# Fitting a nanobody to a colicin D immunity protein domain

The starting design was a nanobody of 125 residues, and modelling could not place it reliably on its target, a colicin D immunity protein domain-containing protein from Antrihabitans stalactiti. Every structure and verdict here comes from computation, with no experiment behind it.

Target: MHDIRGAELKRGDRGGGLLPMIGRFVTGTSTAQEFELEYLIAFKNDVDRWPESQFALLDSLFADVDDYVADPALRAEVGGLDDDQLRDRARAVYESVGHNI

Starting nanobody: QVQLQESGGGLVQAGGSLRLSCAASGHTSSIRVMGWFRQAPGKEREFVGAINWDTGFTSYADSVKDRFTISRDNAKNTVYLEMNNLKPEDTAVYYCAALVKLGPGSSGSGRYFYWGQGTQVTVSS

In silico complex, binder last:
Amino acid sequence: MHDIRGAELKRGDRGGGLLPMIGRFVTGTSTAQEFELEYLIAFKNDVDRWPESQFALLDSLFADVDDYVADPALRAEVGGLDDDQLRDRARAVYESVGHNI
Amino acid sequence: QVQLQESGGGLVQAGGSLRLSCAASGHTSSIRVMGWFRQAPGKEREFVGAINWDTGFTSYADSVKDRFTISRDNAKNTVYLEMNNLKPEDTAVYYCAALVKLGPGSSGSGRYFYWGQGTQVTVSS
């Protein structure tokens, strides 16, 4: 089912879009490196249209993904999120978009 | 700005192989992800695969998994799409795209893919 809130959101609640992708990462089905590539591409490439409040959450997650650094040696040099921090950010967004009233 | 030029397209028989190249020039130090997309006549553009510029990690669409391989040559600022076991449904214009690394606090809504002009791949039986 594509609905996030029960009421039909015309384009922001498609089942093949961002929300299932985030869910797979949150539940551990995909790795952080897989999620990084998938999310950066999907968010930028003609993804679902969202209500403004939900878009802001998805946009903030894009910024977190952009701040993610998979390589520990590089992360020690430039900072950034590690796998667990990114998953925590994704979980917060996933839950908020799913419960946003 | 980043400029992308695809090459290597052409006509190939089903079951055959073809290797596409995408050469990047300009502000290439800012590239974060290189991707491949394709668009068949009358269809929406679809994702094929992508590579993380720094780590070399790749991800692919299910329809091409195990047949297509993306690799990079960072010295030449070039990524490749090696296509094996080609099928008529792979016929499309193939586009290379680059996503540029964002600065701290940047919104995703203002980020750009830079796109190449495309190269035609035609798979005949």
């Amino acid at each position: 089912m594509h609905d996030i809130r029960g009421a039909e959101l015309k384009r922001g609640d498609r089942g093949g879009g961002l929300l299932p992708m985030i869910g797979r990462f949150v539940t551990g089905t995909s790795t952080a490196q897989e999620f990084e590539l998938e999310y950066l591409i999907a968010f930028k490439n003609d993804v679902d249209r969202w209500p403004e409040s939900q878009f802001a959450l998805l946009d903030s997650l894009f910024a977190d993904v952009d701040d993610y650094v998979a390589d520990p040696a590089l992360r020690a040099e430039v900072g950034g999120l590690d796998d667990d921090q990114l998953r925590d950010r994704a979980r917060a967004v996933y839950e908020s978009v799913g419960h946003n009233i | 700005q980043v400029q992308l030029q695809e090459s290597g397209g052409g006509l190939v028989q089903a079951g055959g192989s073809l290797r596409l190249s995408c050469a990047a020039s300009g502000h290439t130090s800012s590239i974060r992800v290189m991707g491949w997309f394709r668009q068949a006549p009358g269809k929406e553009r679809e994702f094929v695969g992508a590579i993380n510029w720094d780590t070399g990690f790749t991800s692919y669409a299910d329809s091409v998994k195990d047949r297509f391989t993306i690799s990079r040559d960072n010295a030449k600022n070039t990524v490749y799409l090696e296509m094996n076991n080609l099928k008529p449904e792979d016929t499309a214009v193939y586009y290379c795209a680059a996503l540029v690394k964002l600065g701290p606090g940047s919104s995703g809504s203002g980020r750009y893919f830079y796109w190449g002009q495309g190269t035609q791949v035609t798979v005949s039986s």

Residues are numbered sequentially along each chain, not by an antibody scheme. Each step applied one or more swaps to the reference, meaning the best design up to that point, and was judged against it.

## The binding loops and the target's L37, L40 and I41

The first step paired R32→Q in CDR1 with F113→Y in CDR3, for a predicted gain. The nanobody now had a defined position, with Y113 lying against the target's I41 and K44 and hydrogen bonding to the backbone of its L40. Q32 found no lasting partner. Although that points toward the tyrosine, neither swap was tested alone. Both entered the reference.

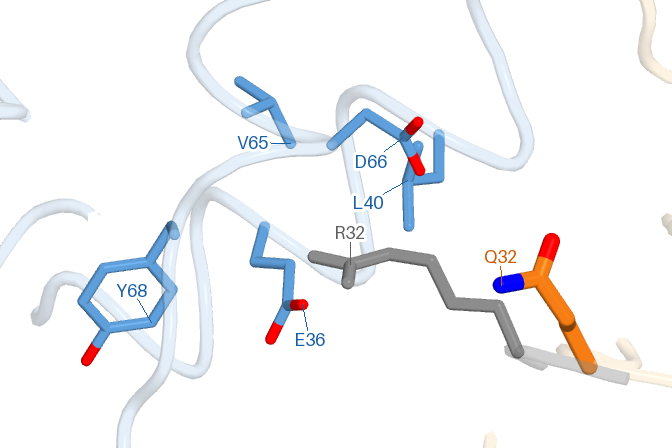
R32→Q near the target's E36, L40 and D66, with the old side chain in gray, the new one in orange and target residues in blue. Here and below, any dashes link polar atoms that lie close in one sampled model; the discussion ignores those that don't recur across predictions.

Next came V33→L in CDR1 with Y113→F, which together were predicted to strengthen binding and were kept. Valine had touched the target's L37 and I41, and the longer leucine also reached L40 in this model. The restored phenylalanine gave up the hydrogen bond and the K44 contact but held on to I41. The nanobody also shifted, trading several contacts for others, including hydrogen bonds from its Q32 to the target's D66 and from its N52 to E36. Credit could not be divided between the swaps.

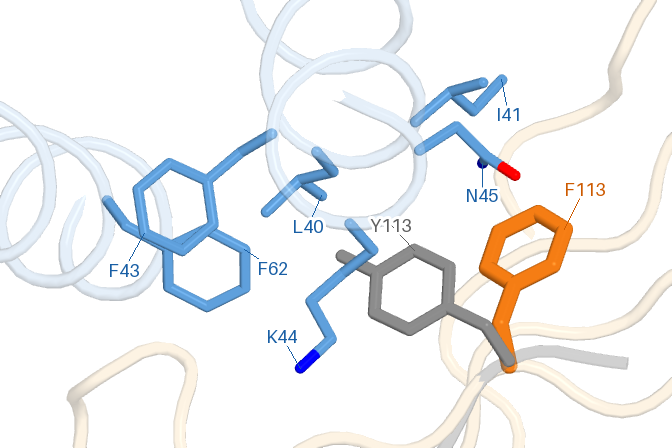
Y113→F beside the target's L40, I41, K44 and N45.

N52→I in CDR2 was predicted to stabilize the complex. Asparagine had hydrogen bonded to the target's E36 and touched L37, whereas isoleucine nestled against both. The binder's A50 and S59 also closed in on L37, and its S106 met D66. Covering an exposed leucine with a hydrophobic side chain was probably worth more than the hydrogen bond. I52 joined the reference.

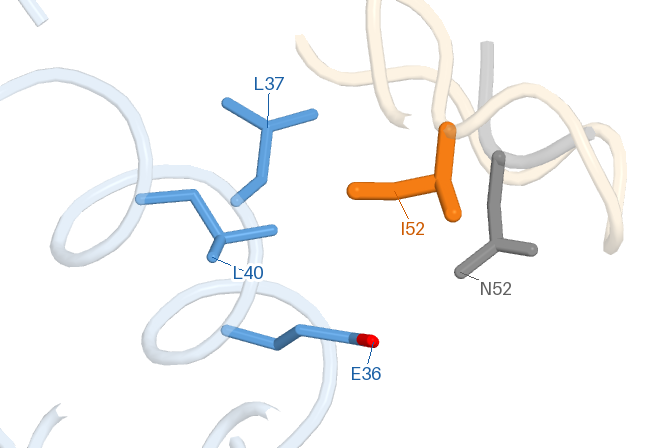
N52→I next to the target's E36, L37 and L40.

## CDR2 and CDR3 around the hydrophobic patch

F57→Q, also in CDR2, brought a large predicted loss. The phenylalanine had spread across the target's Q33, E34 and L37, and with glutamine there was no reliable placement. A flexible, polar side chain presumably could not replace the ring's broad surface, so F57 stayed.

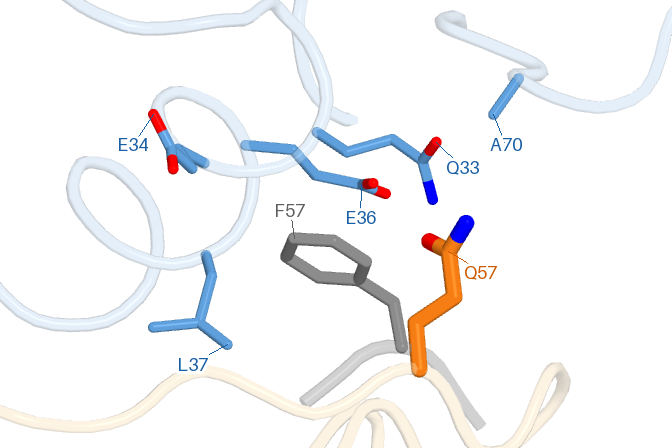
F57→Q laid onto the earlier design's pose, near the target's Q33, E34 and L37.

The combination of I52→T with L99→V and S107→D in CDR3 was predicted to be very harmful. In the reference, I52 covered the target's E36 and L37, L99 rested on L40, and S107 grazed D59 and F62. The variant could not be positioned with confidence. Smaller hydrophobic contacts or a negative charge near the target's D59 could each have been responsible, and all three swaps were dropped.

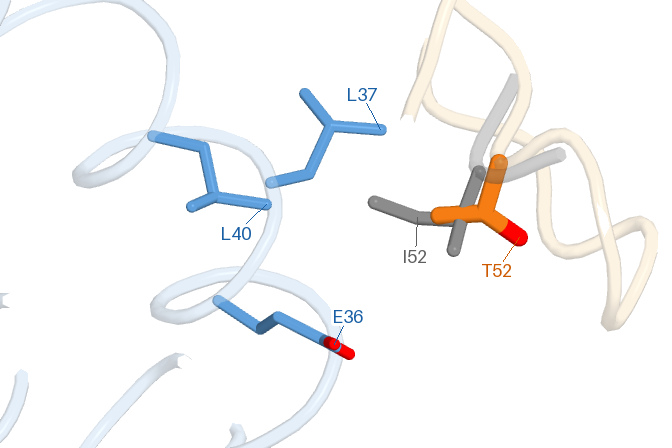
I52→T laid onto the earlier design's pose, by the target's E36, L37 and L40.

On its own, A50→I in CDR2 was predicted to weaken binding sharply. Alanine's methyl group already touched the target's L37, and isoleucine left the model without a settled arrangement. There was probably no room for a branched side chain, so the alanine remained.

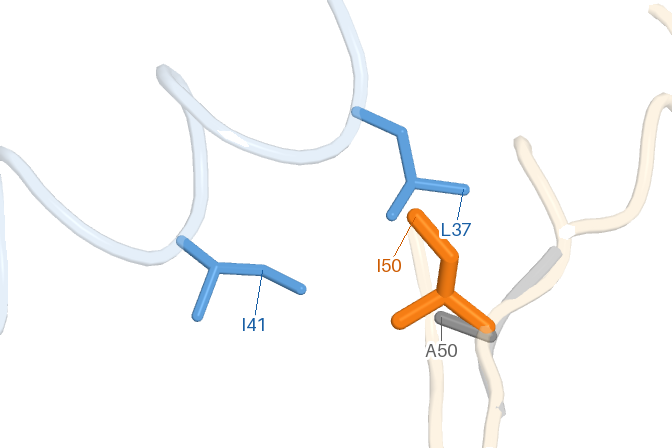
A50→I laid onto the earlier design's pose, facing the target's L37 and I41.

L99→F with S107→A was predicted to destabilize the complex severely and was discarded. The reference had leucine against the target's L40 and serine at the edge of D59 and F62, while the variant had no dependable binding position. Crowding by the larger ring was plausible, but the serine swap could not be cleared of blame.

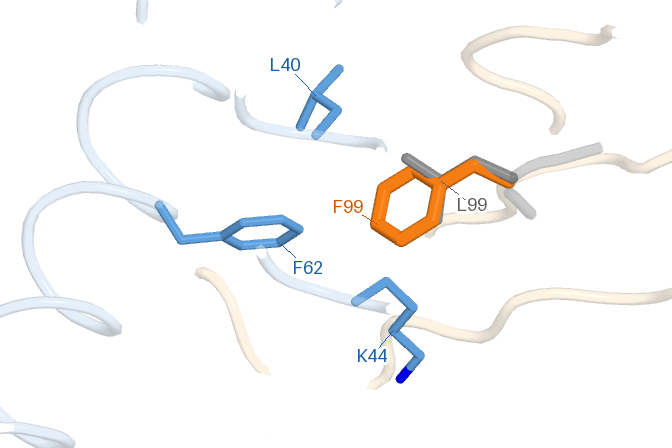
L99→F near the target's L40, K44 and F62.

S59→N in CDR2 was predicted to be harmless, with no clear benefit either. Asparagine touched the target's L37 just as serine had, although the binder's F113 slipped off N45. The position appeared to tolerate a slightly larger polar group. The reference kept serine.

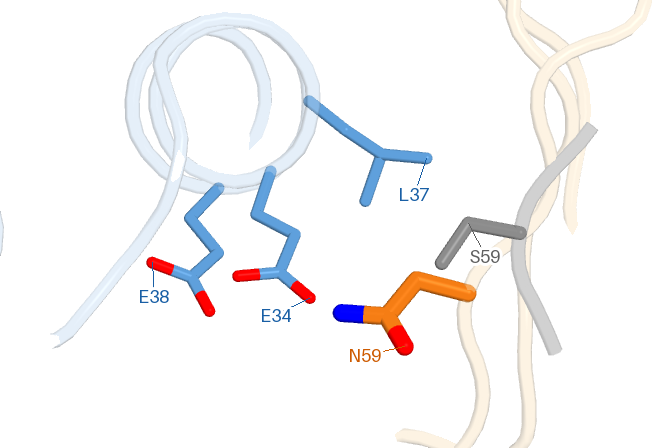
S59→N alongside the target's E34, L37 and E38.

Y112→K in CDR3 was predicted to diminish binding greatly and was not kept. Neither residue had a persistent contact with the target, so direct interactions did not explain the result. Yet the nanobody moved, separating its A50, S106 and R111 side chains from the target's L37, D66 and K44, respectively. The tyrosine may have been supporting the shape of the loop.

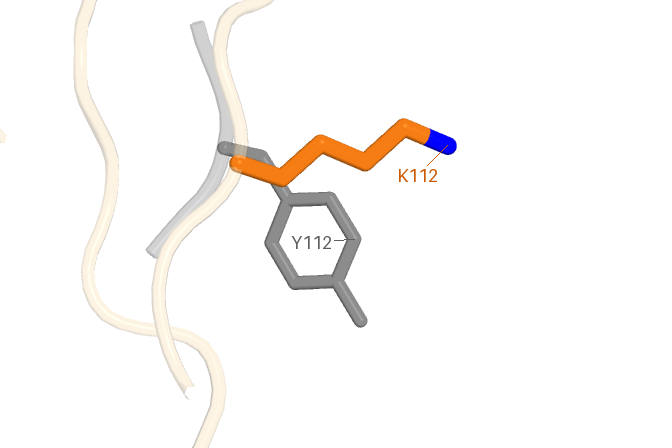
Y112→K, with no target residue close enough to be drawn.

## CDR1 and its neighbors at the target's L37

L33→F together with I51→M in CDR2 gave a steep predicted loss. Leucine touched the target's L37 and I41 in the reference, and phenylalanine added L40, while methionine lost the isoleucine's faint contact with L37. In the shifted complex, the binder's F57 and S59 came away from L37, and its R111 no longer leaned on K44. Both swaps were set aside.

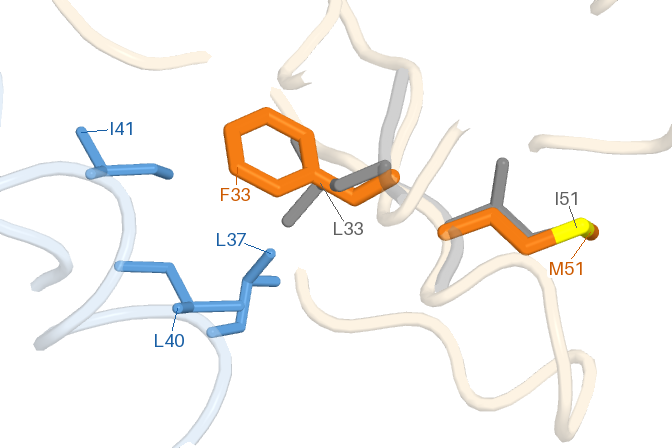
L33→F and I51→M near the target's L37, L40 and I41.

Pairing S59→T with L99→F was predicted to be strongly harmful. The original residues had met the target's L37 and L40, respectively, and the variant had no trustworthy fit. Phenylalanine at 99 had now appeared in two large predicted losses, which made it a suspect, though always with another swap present. The reference was unchanged.

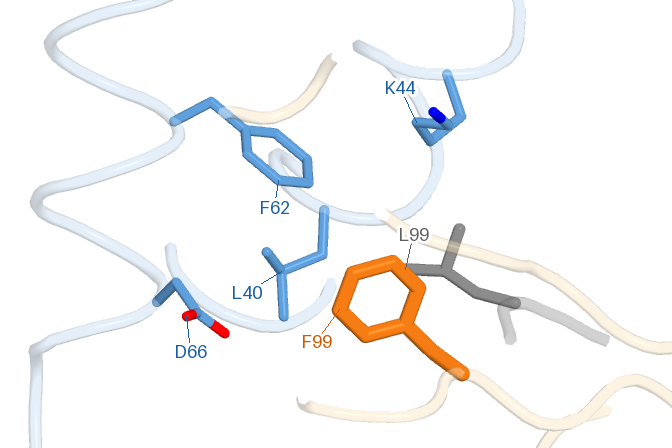
L99→F among the target's L40, K44, F62 and D66.

L33→F alone was also predicted to weaken binding substantially and was rejected. Again the ring added the target's L40 to leucine's contacts with L37 and I41, and again the nanobody moved. Its F57 and S59 left L37, and its S106 left D66. The ring was thus enough for a loss without M51, probably because its bulk wedged neighboring residues away.

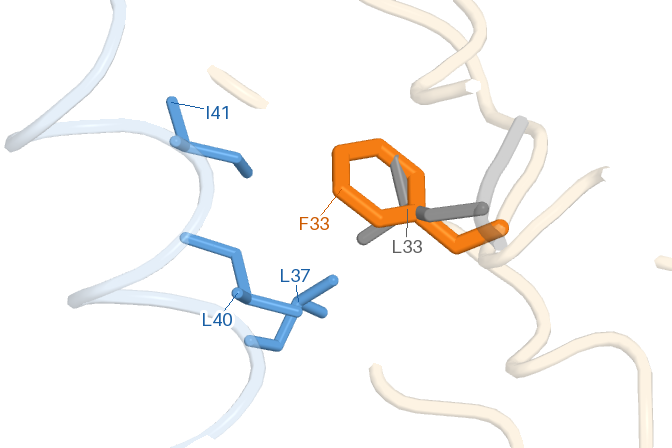
L33→F against the target's L37, L40 and I41.

## CDR3 between the target's K44 and D66

For S106→H, the result was a large predicted loss. Serine had sat against the target's A63 and D66, whereas histidine only brushed A63. The complex rearranged, bringing the binder's L102 to D66 and its F37 to N45, but displacing its Q32 and F113 from those same partners. The bulky ring may have forced a poorer overall fit. S106 stayed for this step.

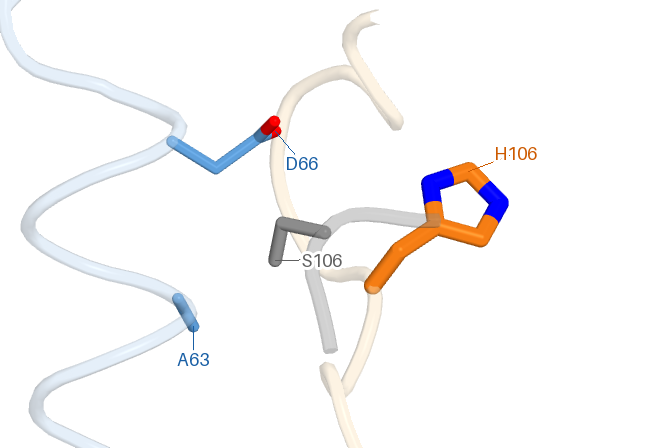
S106→H beside the target's A63 and D66.

G108→T was predicted to destabilize the complex markedly and was left out. Glycine's backbone had hydrogen bonded to the target's K44 and D59. Threonine preserved those bonds, added its own to D59, and pressed against F43, K44 and F62. However, the nanobody shifted, its S106 lost A63 and D66, and its R111 side chain lifted off K44. Making room for a side chain here apparently cost more than the new contacts returned.

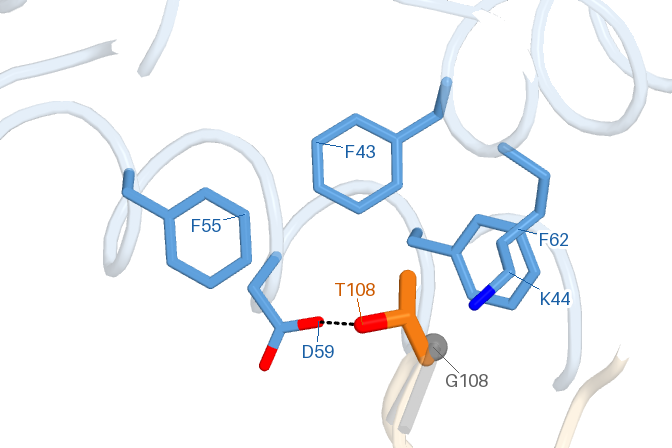
G108→T among the target's F43, K44, D59 and F62.

F57→L, G108→L and R111→H together were predicted to diminish binding drastically, and none was retained. They altered the ring over the target's Q33, E34 and L37, the glycine by K44 and D59, and an arginine that touched K44 and F62 and formed a salt bridge with D66. No convincing placement emerged. The result agreed with the earlier losses at 57 and 108 but isolated no cause.

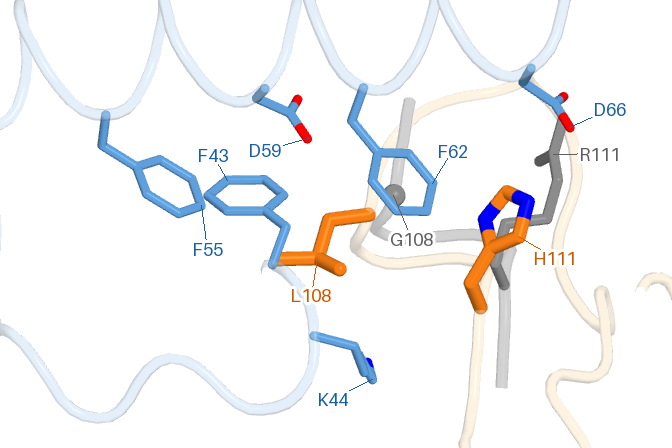
G108→L and R111→H near the target's K44, D59, F62 and D66.

## The acidic rim and the hydrophobic center

Q32→R, S59→E and S106→P were jointly predicted to boost binding, and they became part of the reference. Glutamine had hydrogen bonded to the target's D66. Arginine formed salt bridges with both E36 and D66, lay along E36 and L40, and hydrogen bonded to the backbone of V65. E59 kept the contact with the target's L37 but approached the like-charged E38. P106 lost D66 and only skimmed A63, and the R111 side chain left K44. Arginine looked the likeliest contributor, although it was not isolated. It had also been present in the starting design, so its value probably depended on the surrounding residues.

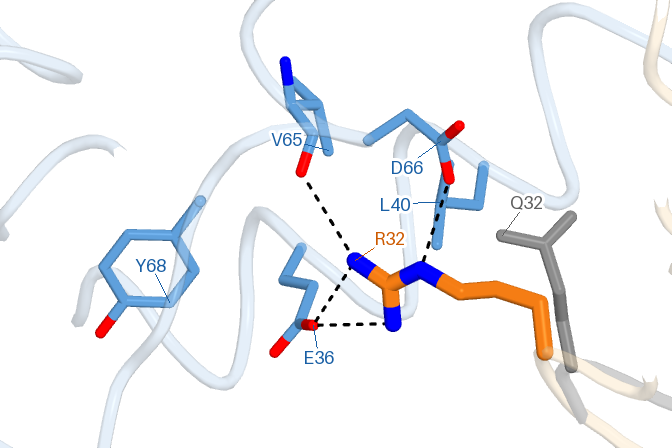
Q32→R near the target's E36, L40, V65 and D66.

L33→V, I52→L and R111→S amounted to a predicted loss and were not adopted. V33 still covered the target's L37 and I41, along with L40, and L52 matched isoleucine's contacts. S111 kept the backbone hydrogen bond to the target's K44 and the contact with F62, but not the salt bridge to D66. The binder's K101 took over that partner and its L99 reached K44, while its R32 lost L40 and V65 and its E59 lost L37. Either the missing arginine or subtly altered packing could have been the cause.

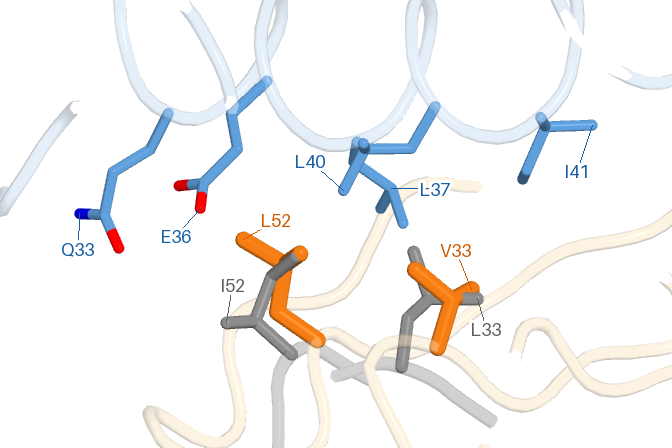
L33→V and I52→L by the target's E36, L37, L40 and I41.

F113→N was predicted to be severely harmful, and the phenylalanine stayed. Its ring had rested on the target's I41, K44 and N45, and with asparagine the nanobody could no longer be placed reliably. Since tyrosine had also supported a defined complex, the site probably needed a large aromatic surface.

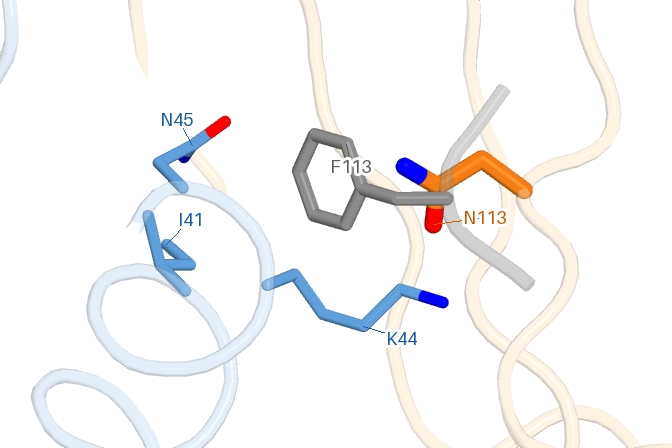
F113→N beside the target's I41, K44 and N45.

## What this target wants from a binder

The best design overall came from the step combining Q32→R, S59→E and S106→P. It differed from the start by V33→L, N52→I, S59→E and S106→P, had a confidently modelled interface, and was predicted to bind far more strongly.

Best design: QVQLQESGGGLVQAGGSLRLSCAASGHTSSIRLMGWFRQAPGKEREFVGAIIWDTGFTEYADSVKDRFTISRDNAKNTVYLEMNNLKPEDTAVYYCAALVKLGPGPSGSGRYFYWGQGTQVTVSS

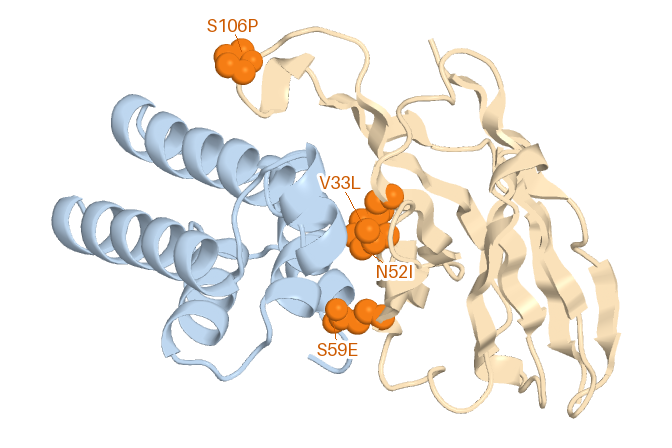
The whole final complex, with the target in pale blue, the binder in pale orange and side chains that differ from the start as orange spheres.

The predictions favor close hydrophobic cover for the target's helical L37, L40 and I41. On the binder, that means aromatic rings at 57 and 113, medium aliphatic side chains at 33, 52 and probably 99, and a small alanine at 50. The framework's F37 and F47 extend this surface, while its E44 and R45 reach the target's K10 and L9.

Around that center, the models favor binder arginines at 32 and 111 facing the target's acidic E36 and D66, though neither was tested alone. They also favor glycine at 108, whose backbone bonds to the target's K44 and D59, and tyrosine at 112, despite its lack of steady contact. Binder position 59 appears more forgiving.

The predictions argue against extra bulk at binder positions 33, 50 and 108, histidine at 106, and polar replacements for the rings at 57 and 113. A swap that gained contacts of its own could still be a predicted loss when its neighbors lost theirs.